# Minibinder against a bacterial metal-dependent phosphohydrolase

The most distinctive feature of this site was an aspartate at the edge of a target helix, with a second aspartate two positions before it in the adjoining loop. Together they made a concentrated patch of negative charge beside an otherwise mostly greasy surface. The target was a metal-dependent phosphohydrolase from Bacteria, a type of enzyme that uses bound metal to cut phosphate bonds. Every structure and every outcome on this page was computed; nothing was measured.

Target sequence: MREMSKIYEHIYDLARPHLNTRNNDIHTNVAYRFALRLLEDEPGDPDVVIPAIICHDIGWIKLPEALHSKAFGPGFDPDLRRVHEVEGVELAREILRSVAYDPHKSREILEIIEGHDSRLEAISDSDKIVKDADKLWRVTSEGLAIDAEWFRQEPEEHLHWTAVQIDSWFFTETGRQLAWAALEKAGYTP

Starting binder, 65 residues: MSEEAQRLKDEMKRLMEEFKRSGGEEAERIKDEVLRLFEEFKRVAGEGSEETVNVLRLIVRVVLQ

Predicted structure:
């Protein structure tokens, strides 16, 4: 396990230059902590989940910042979201190759990254964890505030909107439990 | 890929090469024409298709910096 921890640190160090802004670093760290928490109670392969979560958003570096806003909110451009996924796959492929990562696990990691936003179904137990960990950001206090701004909603309105989404957003029971706990902490009342 | 989609892709590539050699008002005109052709390309090749996404990646790299 200690050697596996060192390989994850190496992958993170290689990914970090592509997580150029403070918000991308913060999002990745939060998603990583949620992924570790989900791995405690859900089936999944840490050697797939952890590199995937570290790398899932590195493709945003390939889009000018002025275009990022078009990829979020209720009217997002699906082609721009696909661009960040495809660019992320290309960057992650090089990172995984450079550390000589297991090729079988690398193929699954890259498939998870390619569909992390756009594919509605999970391809594996590990992908369920990655999708849930990524989504849990949106129920943190920081994630809720950012999304409320994108949706042009008052904070309480956005809490209510988010609560409606929980059952469909999450693949794992642990993910749903963590999401409800986070909404309650943020002040959600039915 | 259809013959029409290929024609649109080839024309956009030609215009993007011209964009690299242009400046000012000429560059803006070429950029606008590339974006116009891309909307037509999306209709022909399909929104979200691999070809549409790959053409958009090129457009971003060349004219939307």
């Amino acid at each position: 396990m200690r050697e596996m921890s060192k390989i994850y640190e190496h992958i993170y160090d290689l990914a970090r230059p592509h997580l150029n802004t403070r918000n991308n670093d913060i999002h990745t760290n939060v998603a990583y902590r949620f992924a570790l928490r989900l791995l405690e109670d859900e089936p999944g392969d840490p050697d797939v989940v952890i590199p995937a979560i570290i790398c899932h958003d590195i493709g945003w570096i390939k889009l000018p910042e002025a275009l990022h806003s078009k990829a979020f909110g209720p009217g997002f451009d699906p082609d721009l979201r696909r661009v960040h996924e495809v660019e992320g796959v290309e960057l992650a492929r090089e990172i995984l190759r450079s550390v000589a990562y297991d090729p079988h696990k690398s193929r699954e990691i890259l498939e998870i990254i390619e569909g992390h936003d756009s594919r509605l179904e999970a391809i594996s137990d590990s992908d369920k964890i990655v999708k849930d960990a990524d989504k849990l950001w949106r129920v943190t206090s920081e994630g809720l505030a950012i999304d409320a701004e994108w949706f042009r909603q008052e904070p309480e309105e956005h809490l209510h909107w988010t609560a409606v989404q929980i059952d469909s957003w999450f693949f794992t029971e642990t993910g749903r439990q963590l999401a409800w706990a986070a909404l309650e902490k943020a002040g959600y009342t039915p | 890929m259809s013959e029409e989609a290929q024609r649109l892709k080839d024309e956009m590539k030609r215009l993007m090469e011209e964009f690299k050699r242009s400046g000012g008002e000429e560059a803006e005109r070429i950029k606008d024409e590339v974006l116009r052709l891309f909307e037509e390309f999306k209709r022909v090749a399909g929104e979200g298709s691999e070809e549409t996404v790959n053409v958009l990646r090129l457009i971003v790299r060349v004219v939307l910096q």

The two aspartates were the target's D77 and D79. In the starting model, the binder's K42, on its second helix, formed a salt bridge with D79, and the backbone of the binder's G48 hydrogen-bonded to the same residue. The binder's E47 placed another negative charge close to both aspartates. On the binder's third helix, V53 packed against the target's R82 and V83, L56 against D79, L80 and V83, and V60 against L63 and P64. R57 packed along V83, V86 and E87 and, like R61, formed a salt bridge with E87.

Each candidate below carried one swap on the template, meaning the best design so far.

Candidate 1 was K42R, on the binder's second helix. The old lysine held a salt bridge with the target's D79. The swap kept the positive charge but gave it a larger, flatter head. The K42R variant's affinity for the target was predicted to increase by a large margin, and it became the template. R42 bridged both D77 and D79 in the model. Elsewhere, the binder's Q65 gained a side-chain hydrogen bond to the backbone of the target's K62, while V60 lost its packing on L63. The likely reason for the gain is that arginine's broader charged group could serve two acids at once.

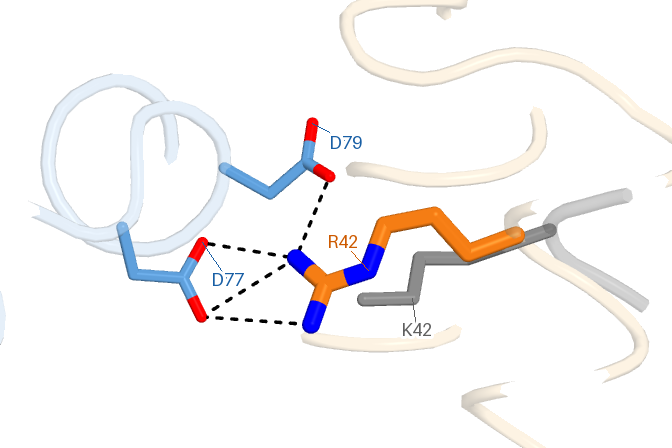
K42R in close-up with the target's D77 and D79; the old side chain is gray, the new one orange and the target's residues blue. In every panel, a dashed line is a polar contact in that particular model; some don't hold up in repeat predictions, and the text doesn't count them.

Candidate 2 was V60I, on the third helix. In the new template, V60 sat near the target's K62, L63, P64 and L67 but made only slight contact with them. Isoleucine added one carbon to the same branched, greasy shape. Variant V60I was annotated as affinity-enhancing, a plain predicted gain, and it became the template. I60 packed against the target's L67 and V83, although the neighboring L64 of the binder gave up its own packing on L67. The extra bulk probably filled space that valine had left open.

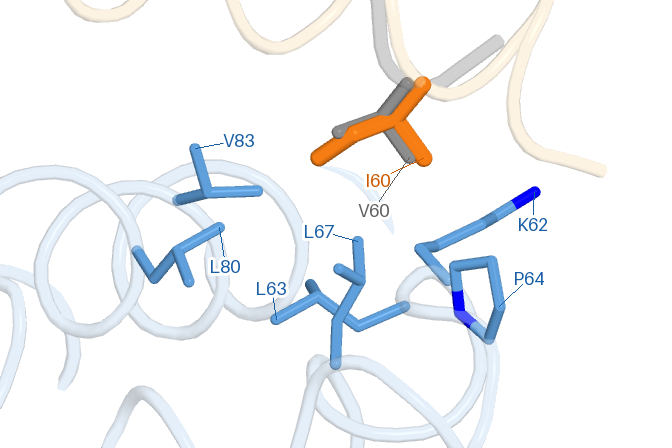
V60I in close-up with the target's K62, L63, P64, L67, L80 and V83.

Candidate 3 was K9A, on the binder's first helix. K9 had no lasting contact with the target, so the swap removed a charged, flexible side chain from a position outside the modelled interface. With K9A swapped in, the binder ended up a much weaker binder by prediction, and the template stayed as it was. A9 touched nothing on the target either, but the binder as a whole settled in a different pose. The contacts at this position do not explain the drop.

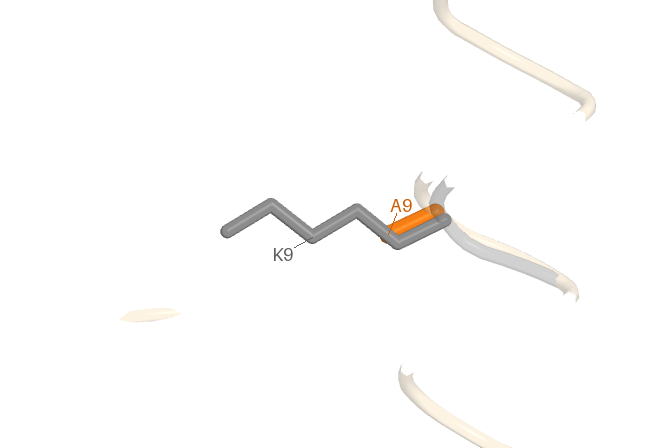
K9A in close-up, with the old binder laid onto the new pose; no target residue lies close enough to be drawn.

Candidate 4 was I60M, back on the third helix. I60 packed against the target's L67 and V83, and methionine offered a similarly greasy side chain that was longer and unbranched. Our calculations indicated that I60M strongly disfavored complex formation with the target, so the template kept I60. M60 still reached V83 and picked up L63 and P64, but it lost L67. Methionine's looser, more flexible chain may have suited this spot less well, though the contacts alone do not account for so large a drop.

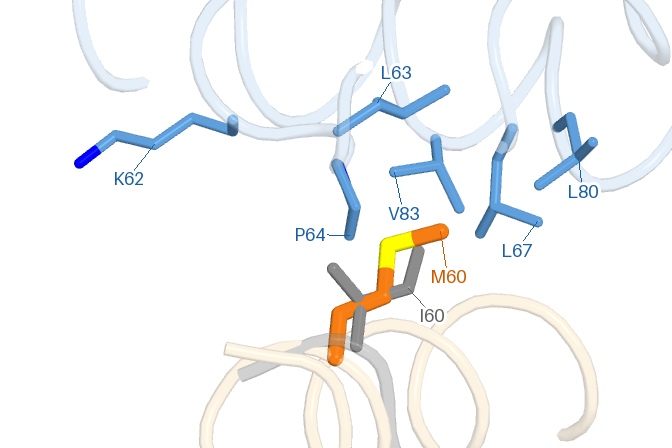
I60M in close-up with the target's K62, L63, P64, L67, L80 and V83.

Candidate 5 was R42K, which put the starting lysine back on the second helix, now alongside I60. R42 was bridging the target's D77 and D79. The R42K variant's affinity for the target was predicted to decrease, a plain loss, and the template kept R42. K42 held on to D79 but no longer paired with D77. This mirrored the first candidate: the charge was the same, but lysine's smaller charged group probably satisfied only one of the two acids.

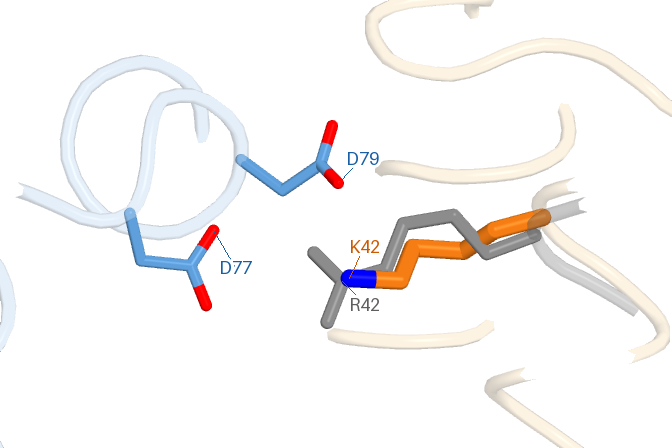
R42K in close-up with the target's D77 and D79.

Candidate 6 was T52K, near the start of the third helix. T52 made only passing contact with the target's D79. A lysine there placed a positive charge in the neighborhood of the acidic pair. Variant T52K was annotated as strongly affinity-lowering in the predictions, and the template was unchanged. K52 formed no lasting contact with the target, and the binder's pose shifted. Opposite charge nearby was evidently not enough by itself; beyond that, the contacts give no clear cause.

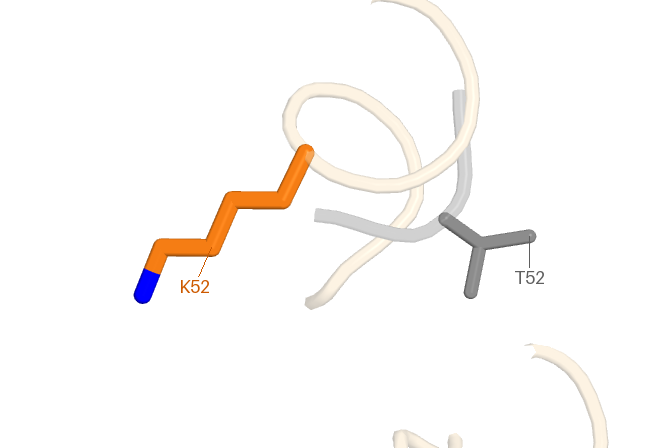
T52K in close-up, with the old binder laid onto the new pose; no target residue lies close enough to be drawn.

Candidate 7 was L56I, in the middle of the third helix. L56 packed against the target's D79, L80 and V83. Isoleucine has the same number of carbons, but branches closer to the backbone. With L56I swapped in, the binder ended up a far weaker binder by prediction, and L56 stayed in the template. I56 only skimmed L80 and V83, R57 lost its packing on E87, and I60 lost L67. Because greasiness barely changed, the shape of the side chain was the likelier problem.

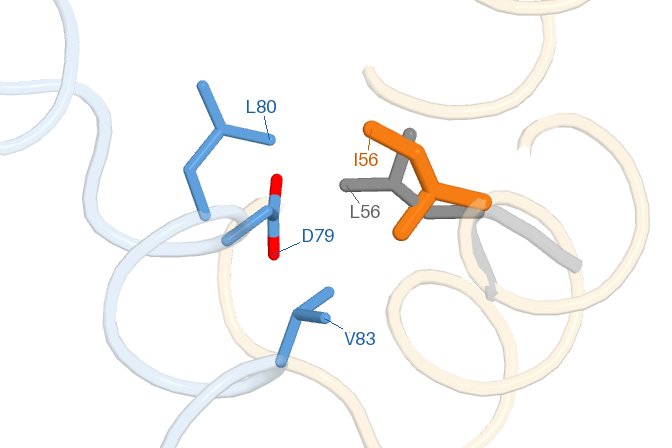
L56I in close-up with the target's D79, L80 and V83.

Candidate 8 was L64K, further along the third helix. The binder's L64 lay lightly against the target's P64 and L67. Lysine kept the length but ended in a positive charge. Our calculations indicated that L64K strongly disfavored complex formation with the target, and the template was left alone. K64 actually packed more closely on P64 and L67, while R57 lost its packing on E87. A likely reason is that a charged group was a poor partner for this greasy patch, even with more contact.

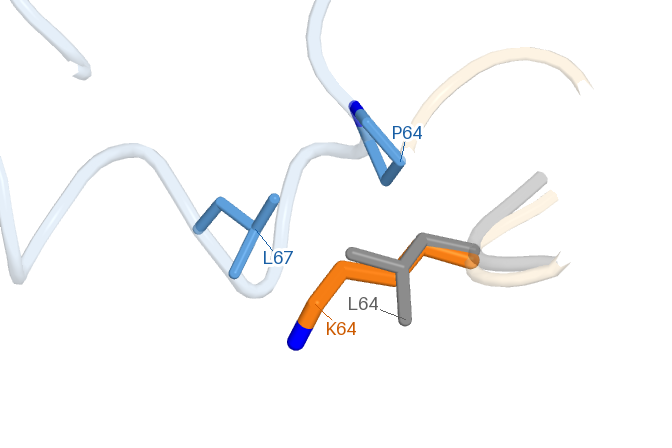
L64K in close-up with the target's P64 and L67.

Candidate 9 was Q65F, in the loop at the binder's end. The side chain of Q65 hydrogen-bonded to the backbone of the target's K62, and phenylalanine exchanged that polar group for an aromatic ring. The Q65F variant's affinity for the target was predicted to be maintained, so the template kept Q65. F65 packed against K62, L63 and P64, but I60 lost its packing on L67. The new greasy contact may simply have offset what was lost.

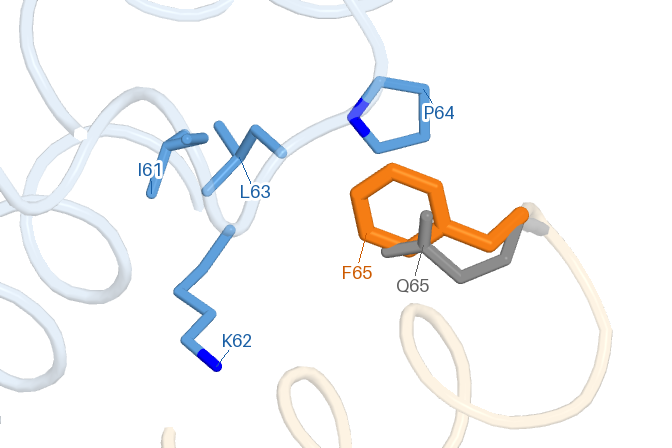
Q65F in close-up with the target's I61, K62, L63 and P64.

Candidate 10 was E47Y, in the loop before the third helix. E47 packed against the target's P78, but its negative charge sat close to D77 and D79. Tyrosine replaced that charge with a neutral aromatic ring. Variant E47Y was annotated as affinity-enhancing, a plain predicted gain, and it became the template. Y47 made only faint contact with D79, so new packing was not the obvious source. Relief from repulsion between like charges is the likelier reason.

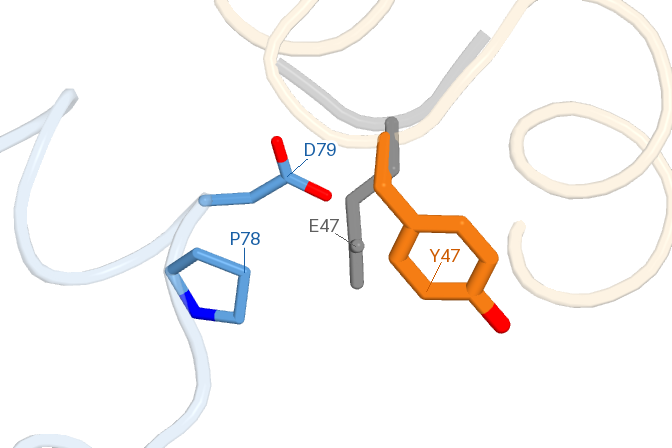
E47Y in close-up with the target's P78 and D79.

Candidate 11 was V53W, near the start of the third helix. V53 packed against the target's R82 and V83, and tryptophan put a much larger aromatic side chain in its place. With V53W swapped in, the binder ended up a much weaker binder by prediction, and the template kept V53. The modelling could not settle on a trustworthy arrangement for the complex, so the new contacts cannot be read. The ring system was probably too big for the space valine occupied.

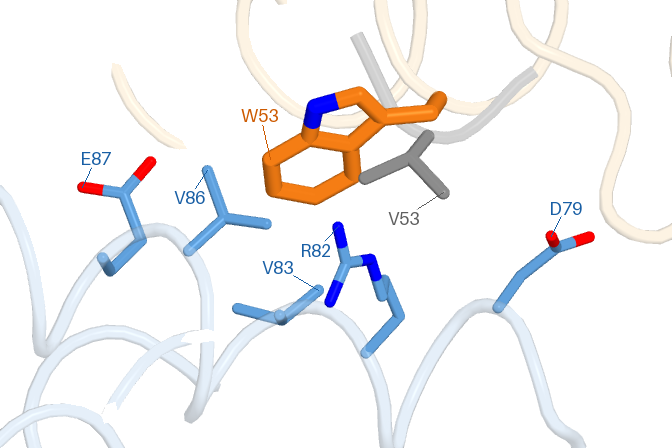
V53W in close-up with the target's D79, R82, V83, V86 and E87.

Candidate 12 was K13Y, on the first helix. K13 had no lasting contact with the target, and the swap traded its charge for an aromatic ring. Our calculations indicated that K13Y was neutral toward complex formation with the target, and the template was not changed. Y13 made no lasting contact either, which fits a position facing away from the interface.

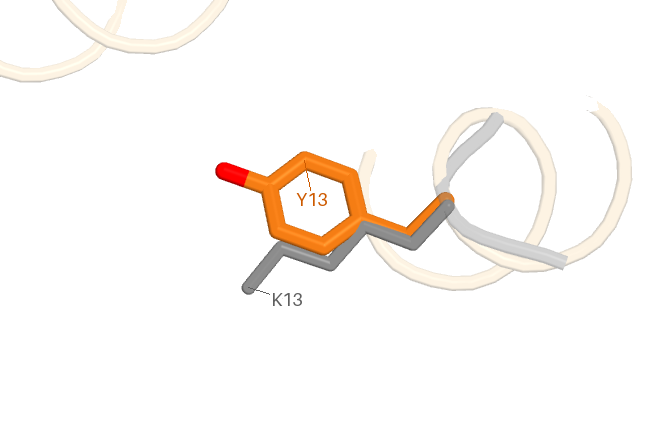
K13Y in close-up; no target residue lies close enough to be drawn.

Candidate 13 was K9A again, this time on the template carrying Y47. K9 still had no lasting contact with the target. The K9A variant's affinity for the target was predicted to be maintained, and the template kept K9. A9 touched nothing, as before, but no change of pose accompanied it. The earlier loss therefore seems tied to the altered pose rather than to any contact made by K9.

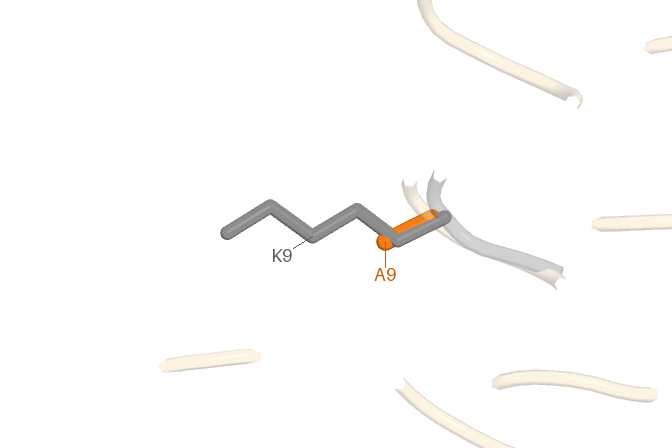
K9A in close-up on the later template; no target residue lies close enough to be drawn.

Candidate 14 was L64M, on the third helix. The binder's L64 still rested lightly near the target's P64 and L67, and methionine kept the position greasy and uncharged. Variant L64M was annotated as affinity-preserving in the predictions, so the template retained L64. M64 packed against L67. Unlike the lysine tried here earlier, methionine brought no charge to the patch, which may be why it was tolerated.

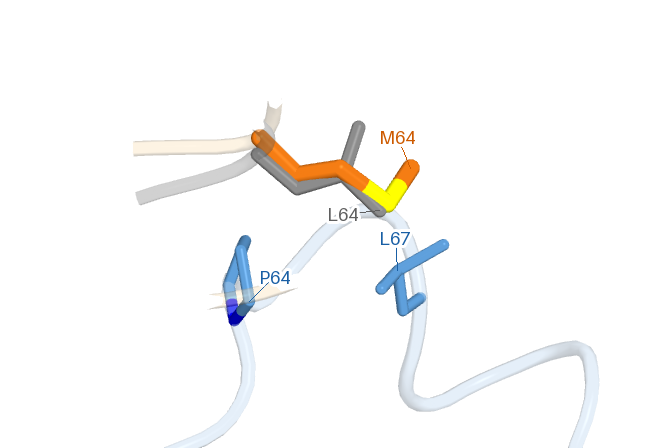
L64M in close-up with the target's P64 and L67.

Candidate 15 was R42E, on the second helix. R42 bridged the target's D77 and D79, and glutamate reversed its charge. With R42E swapped in, the binder ended up a far weaker binder by prediction, and the template kept R42. E42 made no lasting contact with the target, and the pose changed. Negative charge facing two aspartates would be expected to repel them.

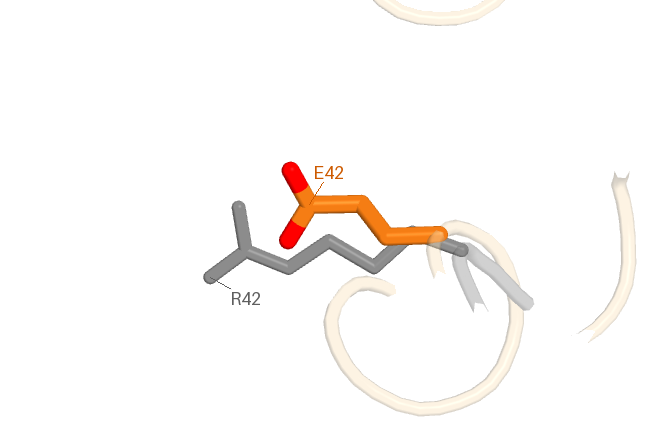
R42E in close-up, with the old binder laid onto the new pose; no target residue lies close enough to be drawn.

The overall best was therefore the template from candidate 10, carrying K42R, V60I and E47Y. It was predicted to bind far better than the starting design.

Final binder: MSEEAQRLKDEMKRLMEEFKRSGGEEAERIKDEVLRLFEEFRRVAGYGSEETVNVLRLIIRVVLQ

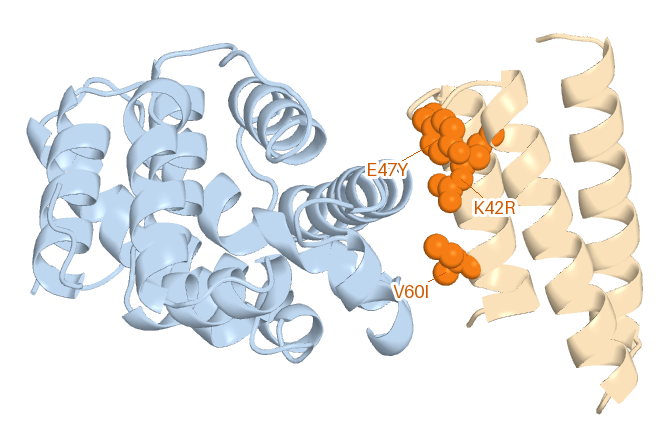
The whole final complex, with the target in pale blue, the binder in pale orange and the side chains that differ from the start shown as orange spheres.

What this target wants from a binder, as far as the predictions go, is positive charge at its acidic pair and a well-shaped greasy face beside it. At position 42 they favored arginine, which paired with both D77 and D79, over lysine; glutamate fared far worse. At 47 they favored tyrosine over glutamate, most likely because the negative charge was gone, though no other neutral residue was tried. G48 offered a backbone hydrogen bond to D79 and was never varied.

On the third helix, they favored leucine at 56 over isoleucine, and isoleucine at 60 over both valine and methionine, so shape mattered as well as greasiness. Valine at 53 was favored over bulky tryptophan. Position 64 accepted leucine or methionine but not lysine, and position 65 did equally well with glutamine or phenylalanine. R57, which packed along V83, V86 and E87 and bridged E87, looked important but was not tested.

The things to avoid were negative charge near D77 and D79, charge against the greasy patch at P64 and L67, and oversized side chains near R82 and V83. Adding positive charge near the acids was no sure gain either, as T52K showed. Positions 9 and 13 made no direct contact and seemed open to change, with some doubt at 9, where the same swap gave a large loss on one template and no change on another.